# Fitting an antibody to a Zymoseptoria AA1-like protein

An arginine stands on a loop of the target, an AA1-like domain-containing protein from Zymoseptoria, where two tyrosines and an aspartate from an antibody's light chain meet it. Beside it, the heavy chain covers an aromatic patch and a loop near the target's C-terminus. Every structure and outcome here comes from computation, not from an assay.

Target sequence: MFSSGLSFAALLSSIALTHAAVPYLHVVDLAVTDIRSPSESHSISYTVSTPNAVYEQGYADPYNVSISWKGCDPPTCWTPAGNFYNRVTPGSYKGAKDFQLDVYKYWFYRSPSVFNVTLNVVDGSTTGYGCEDGEASETTCALEGEEGLTAEWAIQYWQDAVRPSPVC

Starting antibody Fv: VH: QITLKESGPTLVKPTQTLTLTCTFSGFSDERIIHQDSWIRQPPGKALEWLASIDLDDQKYYNPSLKSRLTVTKDTSKNQVVLTMTNMDPVDTATYYCARQDWGGFGYWGQGTLVTVSS VL: DIQMTQSPSSLSTSVGDRVTITCRASQDIDKYLAWYQQKPGKAPKLLIYDATSLQSGVASRFSGSGSGTDFTFTISSLQPEDVATYFCQQYDSLPPTFGQGTKLEIK

Predicted structure:
Amino acid sequence: MFSSGLSFAALLSSIALTHAAVPYLHVVDLAVTDIRSPSESHSISYTVSTPNAVYEQGYADPYNVSISWKGCDPPTCWTPAGNFYNRVTPGSYKGAKDFQLDVYKYWFYRSPSVFNVTLNVVDGSTTGYGCEDGEASETTCALEGEEGLTAEWAIQYWQDAVRPSPVC
Amino acid sequence: QITLKESGPTLVKPTQTLTLTCTFSGFSDERIIHQDSWIRQPPGKALEWLASIDLDDQKYYNPSLKSRLTVTKDTSKNQVVLTMTNMDPVDTATYYCARQDWGGFGYWGQGTLVTVSS
Amino acid sequence: DIQMTQSPSSLSTSVGDRVTITCRASQDIDKYLAWYQQKPGKAPKLLIYDATSLQSGVASRFSGSGSGTDFTFTISSLQPEDVATYFCQQYDSLPPTFGQGTKLEIK
């Protein structure tokens, strides 16, 4: 199959080494469920990590995030998972097929560093994200495959950096 | 702006447990990312870091002393508490609490001398 | 643990002189080094963080330089109130560790 695949694997390893210097956001196992009947409820779950974060102080990666609510509006408070803070971007939730996630991360050791990203989660646009409509106005969406979602952190180097507020 | 003050016994006997309290007062924005630490200094010797606790209750201990140390936080009282078990005369030192919100330790208490003797 | 070695251990010099103190780390700590001043019976005072950055409210005669393993602290013109012990501290890796200090006196 890849008797010459050893050469390809070696090339991939070399490419990975040249790209491995920069921390980034990684989201895997994203699953979203909307239930609208008989009563409205919603859930979002995923696993979050920061690959290449060599200088992490004392926090284990990865972390599981679970956000759920009843009624139309997601919480605007931040859901903590270790040093990650997570929420549906206020005003963005059009349903499991179209919303944004705010992900905030800090680490303290050395100099406090704050990282922000807003992820777009859109059926038909977000690679690997697929949705199915079921009975009772249920929509279930999940991220397929192993690559997950990645984003570059919007790196902010703050004196007097603050934790997101309010926390759920 | 913030002030830190250590309180607790100044004399303990060998084998006893030391409990020290750091009380924070003055204006502080507790949303600012920070760590609070306990650091000691034996007479005439270098400072030694003991333990830290951050605003999310994550705790860090000096590995050489970890089995003897516990750090806790009571945010309702603006206090950080150190417990150190099985005190010995070599533990005689000035004990400081300090806050780090950027770079090094920018805020220190005045320190309290703890003497361990029979 | 990262060992911090200061030189000299003591120094006696005159008002107005330039003072230089060095600190060597046992491994690369990048820029994550602080300098402190401690007077007898007092808590340490942070002077410099991130190897070169002057803490707010600290006199401009104090400065720091270096990165990696070799760091230098300088007082450009010694003043009488600068009599103290000075020490470095790394915060690259847990546990944070301190130099044993340099006692500075005036002749």

Binder residues carry the label VH (heavy) or VL (light), and unlabelled residues belong to the target. Numbering runs sequentially along each chain and follows no antibody scheme. Each variant is built on the best design so far and compared with it.

## The aromatic patch and the Arg110 loop

The predicted effect of VH Ile33Ala, VH Gln35His and VL Asp92Phe on binding is strongly detrimental. In the starting CDR-H1, VH Ile33 nestles against Tyr106, Ala161 and Val162, and VH Gln35 rests on Phe108. In CDR-L3, VL Asp92 forms a salt bridge with Arg110. The variant cannot be placed reliably. Lost nonpolar bulk and lost charge pairing are both plausible causes, but they cannot be separated.

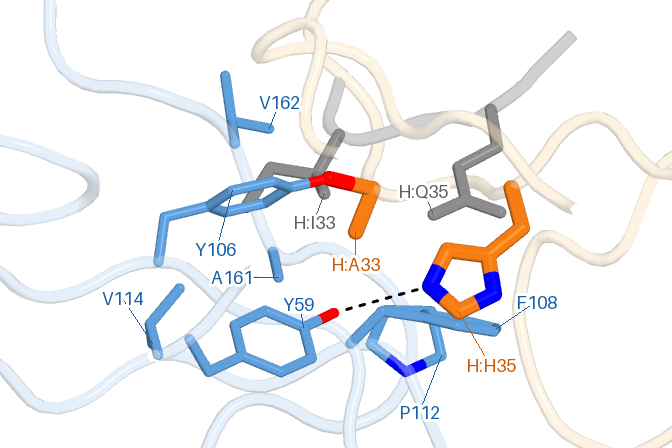
VH Ile33Ala and VH Gln35His near Tyr106, Phe108 and Val162, with old side chains gray, new ones orange and target residues blue. These views use one predicted model apiece and draw its polar contacts as dashes; the text follows the consensus of the predictions, so the two can differ.

After VH Gln35Leu and VH Leu55Glu, the antibody is expected to bind more loosely. VH Leu55, in CDR-H2, ordinarily lies against Tyr106 and Arg163. Glutamate could in principle pair with that arginine, and leucine could suit Phe108, but the modelled arrangement is too uncertain to show either contact.

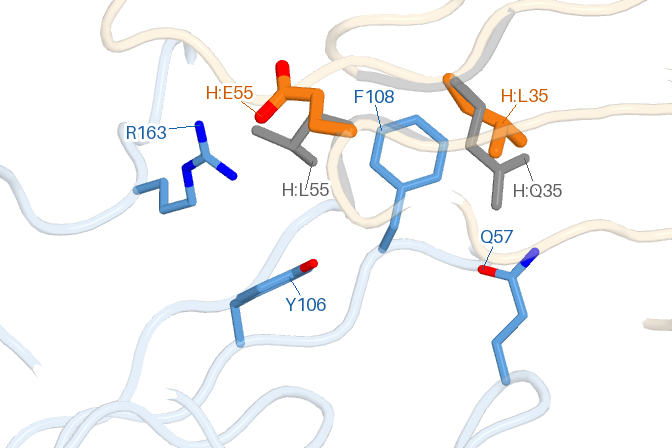
VH Leu55Glu and VH Gln35Leu, laid onto the earlier design's pose, near Tyr106, Phe108 and Arg163.

VL Gln90Ile, within CDR-L3, has a neutral influence on predicted binding. Neither side chain keeps a lasting contact with the target, which may explain the indifference. Elsewhere, VH Ile32 picks up a contact with Val162. The starting design remains the best so far.

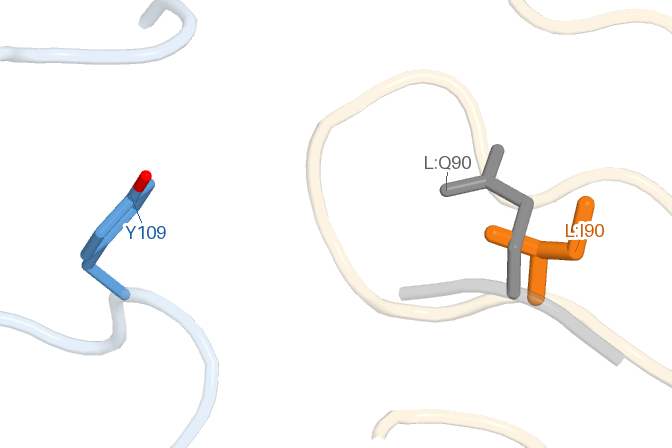
VL Gln90Ile, shown with Tyr109.

## CDR-H3 and the surface around Asp160

With VH Trp102Ser, the modelled association seems to hold. The tryptophan spreads across Ser111, Pro112, Tyr157, Trp158 and Gln159, whereas serine only grazes Ser111 and Pro112. VH Asp101 also stops crowding the similarly charged Asp160. Either the ring contributes less than its size suggests, or eased repulsion offsets its loss.

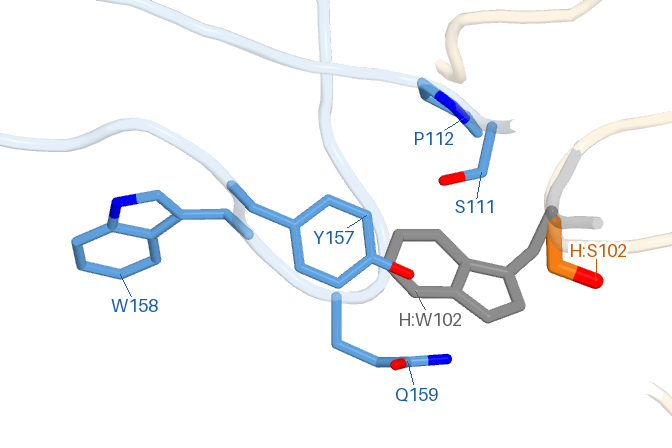
VH Trp102Ser beside Ser111, Pro112 and Trp158.

With VH Trp102His instead, predicted affinity stays put. The smaller ring just reaches Arg110, Ser111 and Pro112, while VL Asp92 gains a backbone hydrogen bond to Arg110. Again the broad tryptophan contact appears dispensable.

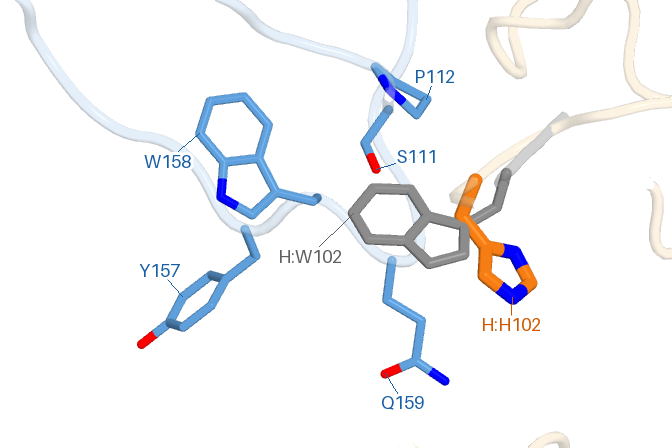
VH Trp102His beside Ser111, Pro112 and Trp158.

According to the prediction, the variant combining VH Leu55Asp, VH Trp102Arg and VL Ser93Asp binds about as well as the best design so far. VH Asp55 hydrogen-bonds to Tyr106 and pairs with Arg163, and VH Arg102 pairs with Asp160. However, VH Asp56 loses its own salt bridge to Arg163 and its hydrogen bond to Tyr85, and VL Asp93 gives up the serine's faint contact with Tyr109. The new interactions may largely replace old ones, and none of these mutations is kept.

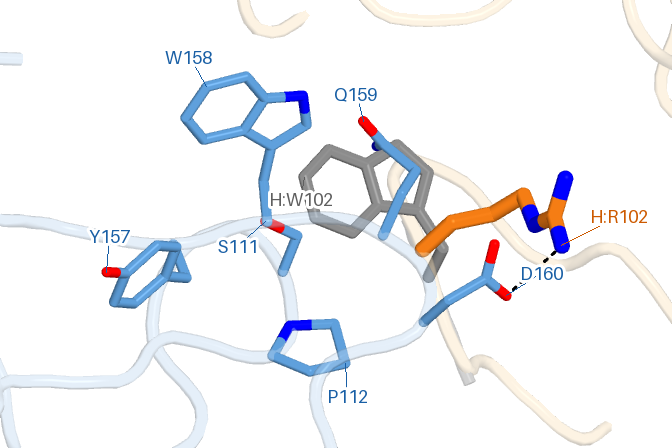
VH Trp102Arg near Gln159 and Asp160.

The computed effect of VH Asp101Gln on binding is favorable. The aspartate holds a negative charge close to Asp160, while neutral glutamine only brushes Phe108, Pro112 and Asp160. Relief of repulsion is the likely reason. VL Asp92 also gains its backbone hydrogen bond to Arg110, though that appears in neutral variants too. VH Gln101 is carried forward.

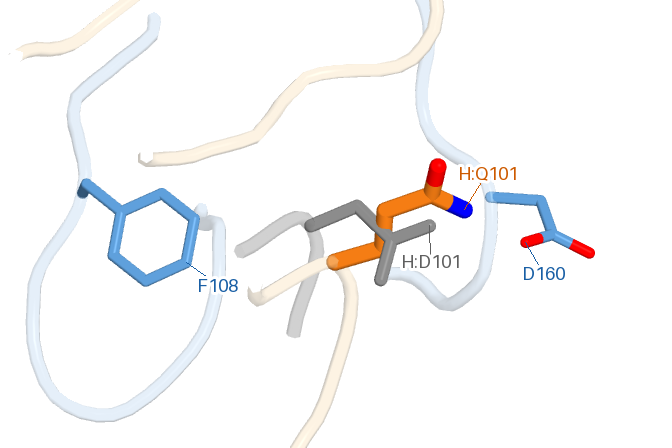
VH Asp101Gln near Phe108 and Asp160.

## Across the site, from Arg163 to Arg110

After VH Ile32Leu, VH Leu55Val and VL Tyr32Arg, the antibody is predicted to bind far more loosely. The original residues lean on Asp160, Arg163 and Arg110, respectively, and no dependable arrangement emerges for their replacements. An arginine in CDR-L1 could repel Arg110, although the VH mutations may share the blame.

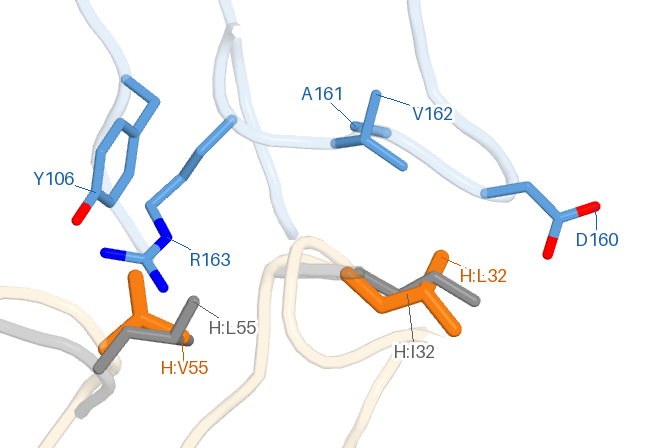
VH Ile32Leu and VH Leu55Val near Tyr106, Asp160 and Arg163.

VH Gln101Trp disfavors binding in the model. Like glutamine, tryptophan only skims Phe108, Pro112 and Asp160. Meanwhile VH Trp102 leaves Tyr157, VH Gln58 leaves Gly58, and VH Gly103 loses a backbone hydrogen bond to Ser111. The bulky ring seems to disturb the fit without adding useful contact.

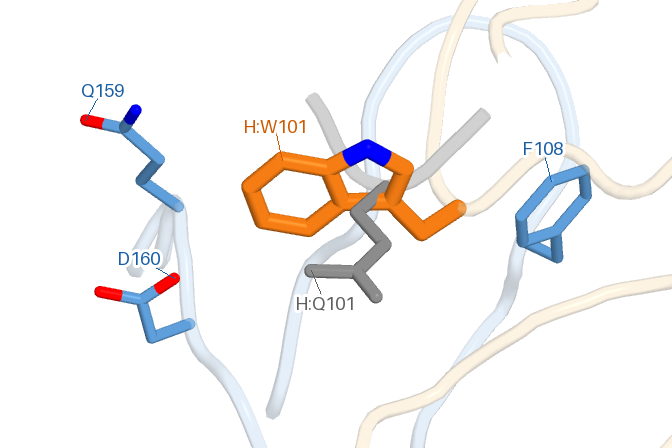
VH Gln101Trp near Phe108, Gln159 and Asp160.

With VH Gln100Ile and VH Gln101Ile, the computed association seems to hold. VH Ile100 stays against Phe108 but lacks glutamine's hydrogen bond to the Arg110 backbone, and VH Ile101 remains at the fringe. VH Asp56 gains a backbone hydrogen bond to Tyr106. Both positions appear to tolerate a medium-sized nonpolar side chain, but the pair is not kept.

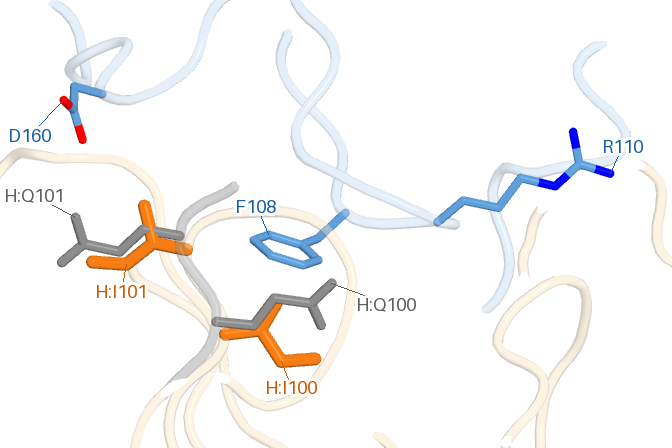
VH Gln100Ile and VH Gln101Ile near Phe108, Arg110 and Asp160.

Given VH Ile32Val, VH Leu55Val and VH Asp56Asn, affinity is expected to decrease. VH Val32 still meets Asp160, and VH Val55 meets Tyr106 and Arg163. VH Asn56 hydrogen-bonds to Tyr85, Tyr106 and the Gly82 backbone, but forfeits the salt bridge with Arg163. The missing charge, or the shorter nonpolar side chains, may outweigh the added contacts.

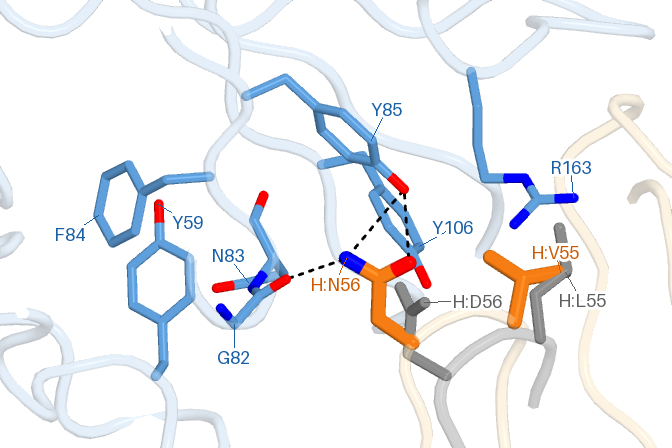
VH Asp56Asn and VH Leu55Val among Gly82, Tyr85, Tyr106 and Arg163.

According to the prediction, the variant with VH Leu55Tyr and VL Asp92Gln binds far worse than the best design so far. Glutamine cannot keep the salt bridge to Arg110, and tyrosine may be too large for leucine's place beside Arg163. With no trustworthy structure for the variant, both explanations remain inferences.

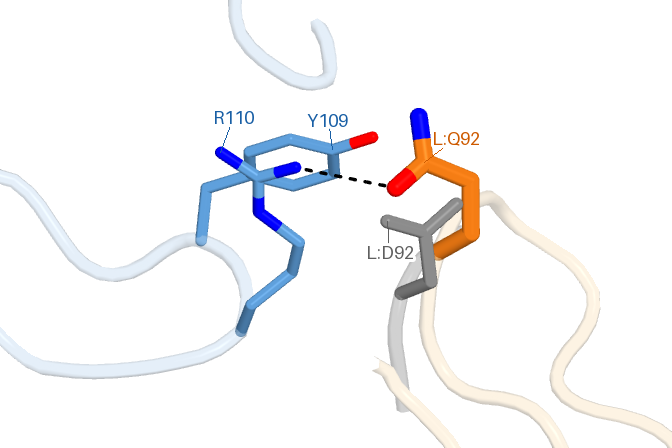
VL Asp92Gln beside Tyr109 and Arg110.

## The heavy-chain loops around Tyr106

The predicted effect of VH Glu30Asp, VH Ile33Leu and VH Tyr60Leu on binding is favorable. VH Asp30 comes just within reach of Arg163, where glutamate has no stable contact. VH Leu33 preserves the backbone hydrogen bond with Ala161 and trades contact with Phe108 and Pro112 for Arg163. VH Leu60 settles on Gly58, giving up tyrosine's hydrogen bond to the Gln57 backbone.

Nearby, VH Asp54 and VH Leu55 engage Tyr106, and VH Gln58 hydrogen-bonds to Tyr63, although CDR-H3 loses contacts with Ser111. A closer fit around Tyr106 may explain the gain, but no single mutation can take the credit. All three are carried forward.

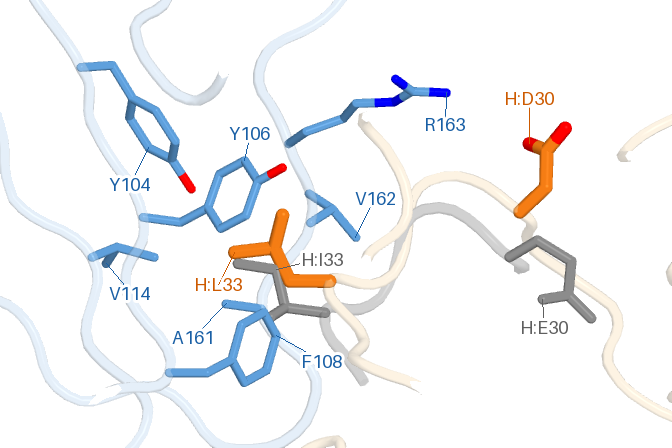
VH Ile33Leu and VH Glu30Asp near Tyr106, Ala161 and Arg163.

After VH Gln58Asn and VH Gln100Val, the antibody is expected to bind tighter. The shorter VH Asn58 leaves Tyr63, tucks against Tyr59 and Gly82, and hydrogen-bonds to Tyr106 and the Gly82 backbone. VH Val100 keeps Phe108 but releases Pro112. Among other shifts, VL Tyr91 gains a backbone hydrogen bond with Arg110, and VH Gln101 loses a hydrogen bond to Asp160. The asparagine's polar network is a plausible contributor, though neither mutation is tested alone. Both are kept.

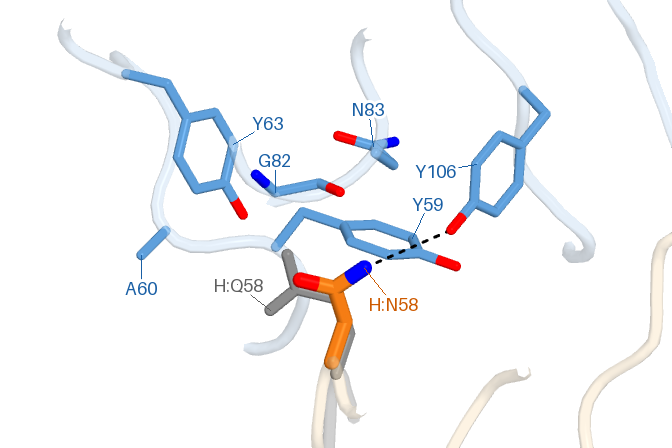
VH Gln58Asn among Tyr59, Tyr63, Gly82 and Tyr106.

## The whole interface

This last variant is the best overall, carrying VH Glu30Asp, VH Ile33Leu, VH Gln58Asn, VH Tyr60Leu, VH Gln100Val and VH Asp101Gln. It is predicted to bind far better than the start, with moderate confidence in the modelled interface.

Final sequence: VH: QITLKESGPTLVKPTQTLTLTCTFSGFSDDRILHQDSWIRQPPGKALEWLASIDLDDNKLYNPSLKSRLTVTKDTSKNQVVLTMTNMDPVDTATYYCARVQWGGFGYWGQGTLVTVSS VL: DIQMTQSPSSLSTSVGDRVTITCRASQDIDKYLAWYQQKPGKAPKLLIYDATSLQSGVASRFSGSGSGTDFTFTISSLQPEDVATYFCQQYDSLPPTFGQGTKLEIK

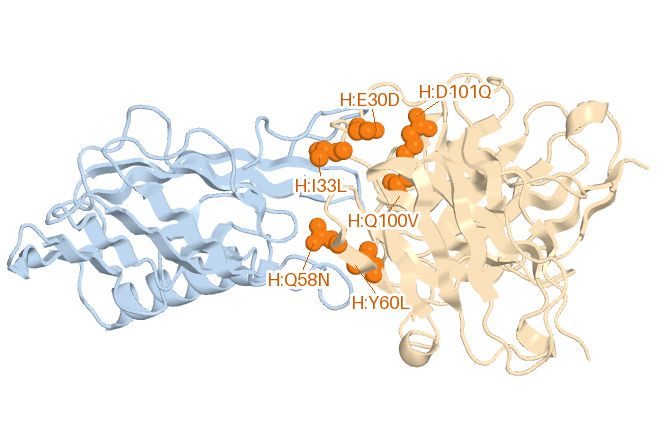
The final complex, with the target pale blue, the binder pale orange and side chains that differ from the start as orange spheres.

The predictions favor an acidic partner for each target arginine: VH Asp56 for Arg163, and VL Asp92, flanked by VL Tyr32 and VL Tyr91, for Arg110. Over Tyr106 and Phe108, they favor aliphatic side chains at VH 33, VH 55 and VH 100, with short hydrogen-bonding ones at VH 54 and VH 58. Backbone hydrogen bonds from VH Arg31 and VH Leu33 hold the loop near the C-terminus.

Near Asp160, VH 101 does best with an uncharged residue of modest size, so aspartate and tryptophan are worth avoiding there, while VH 102 is permissive. The predictions also disfavor variants that remove either acidic partner, shrink VH 33 to alanine or set an arginine against Arg110, though each of these warnings rests on mutations made in combination.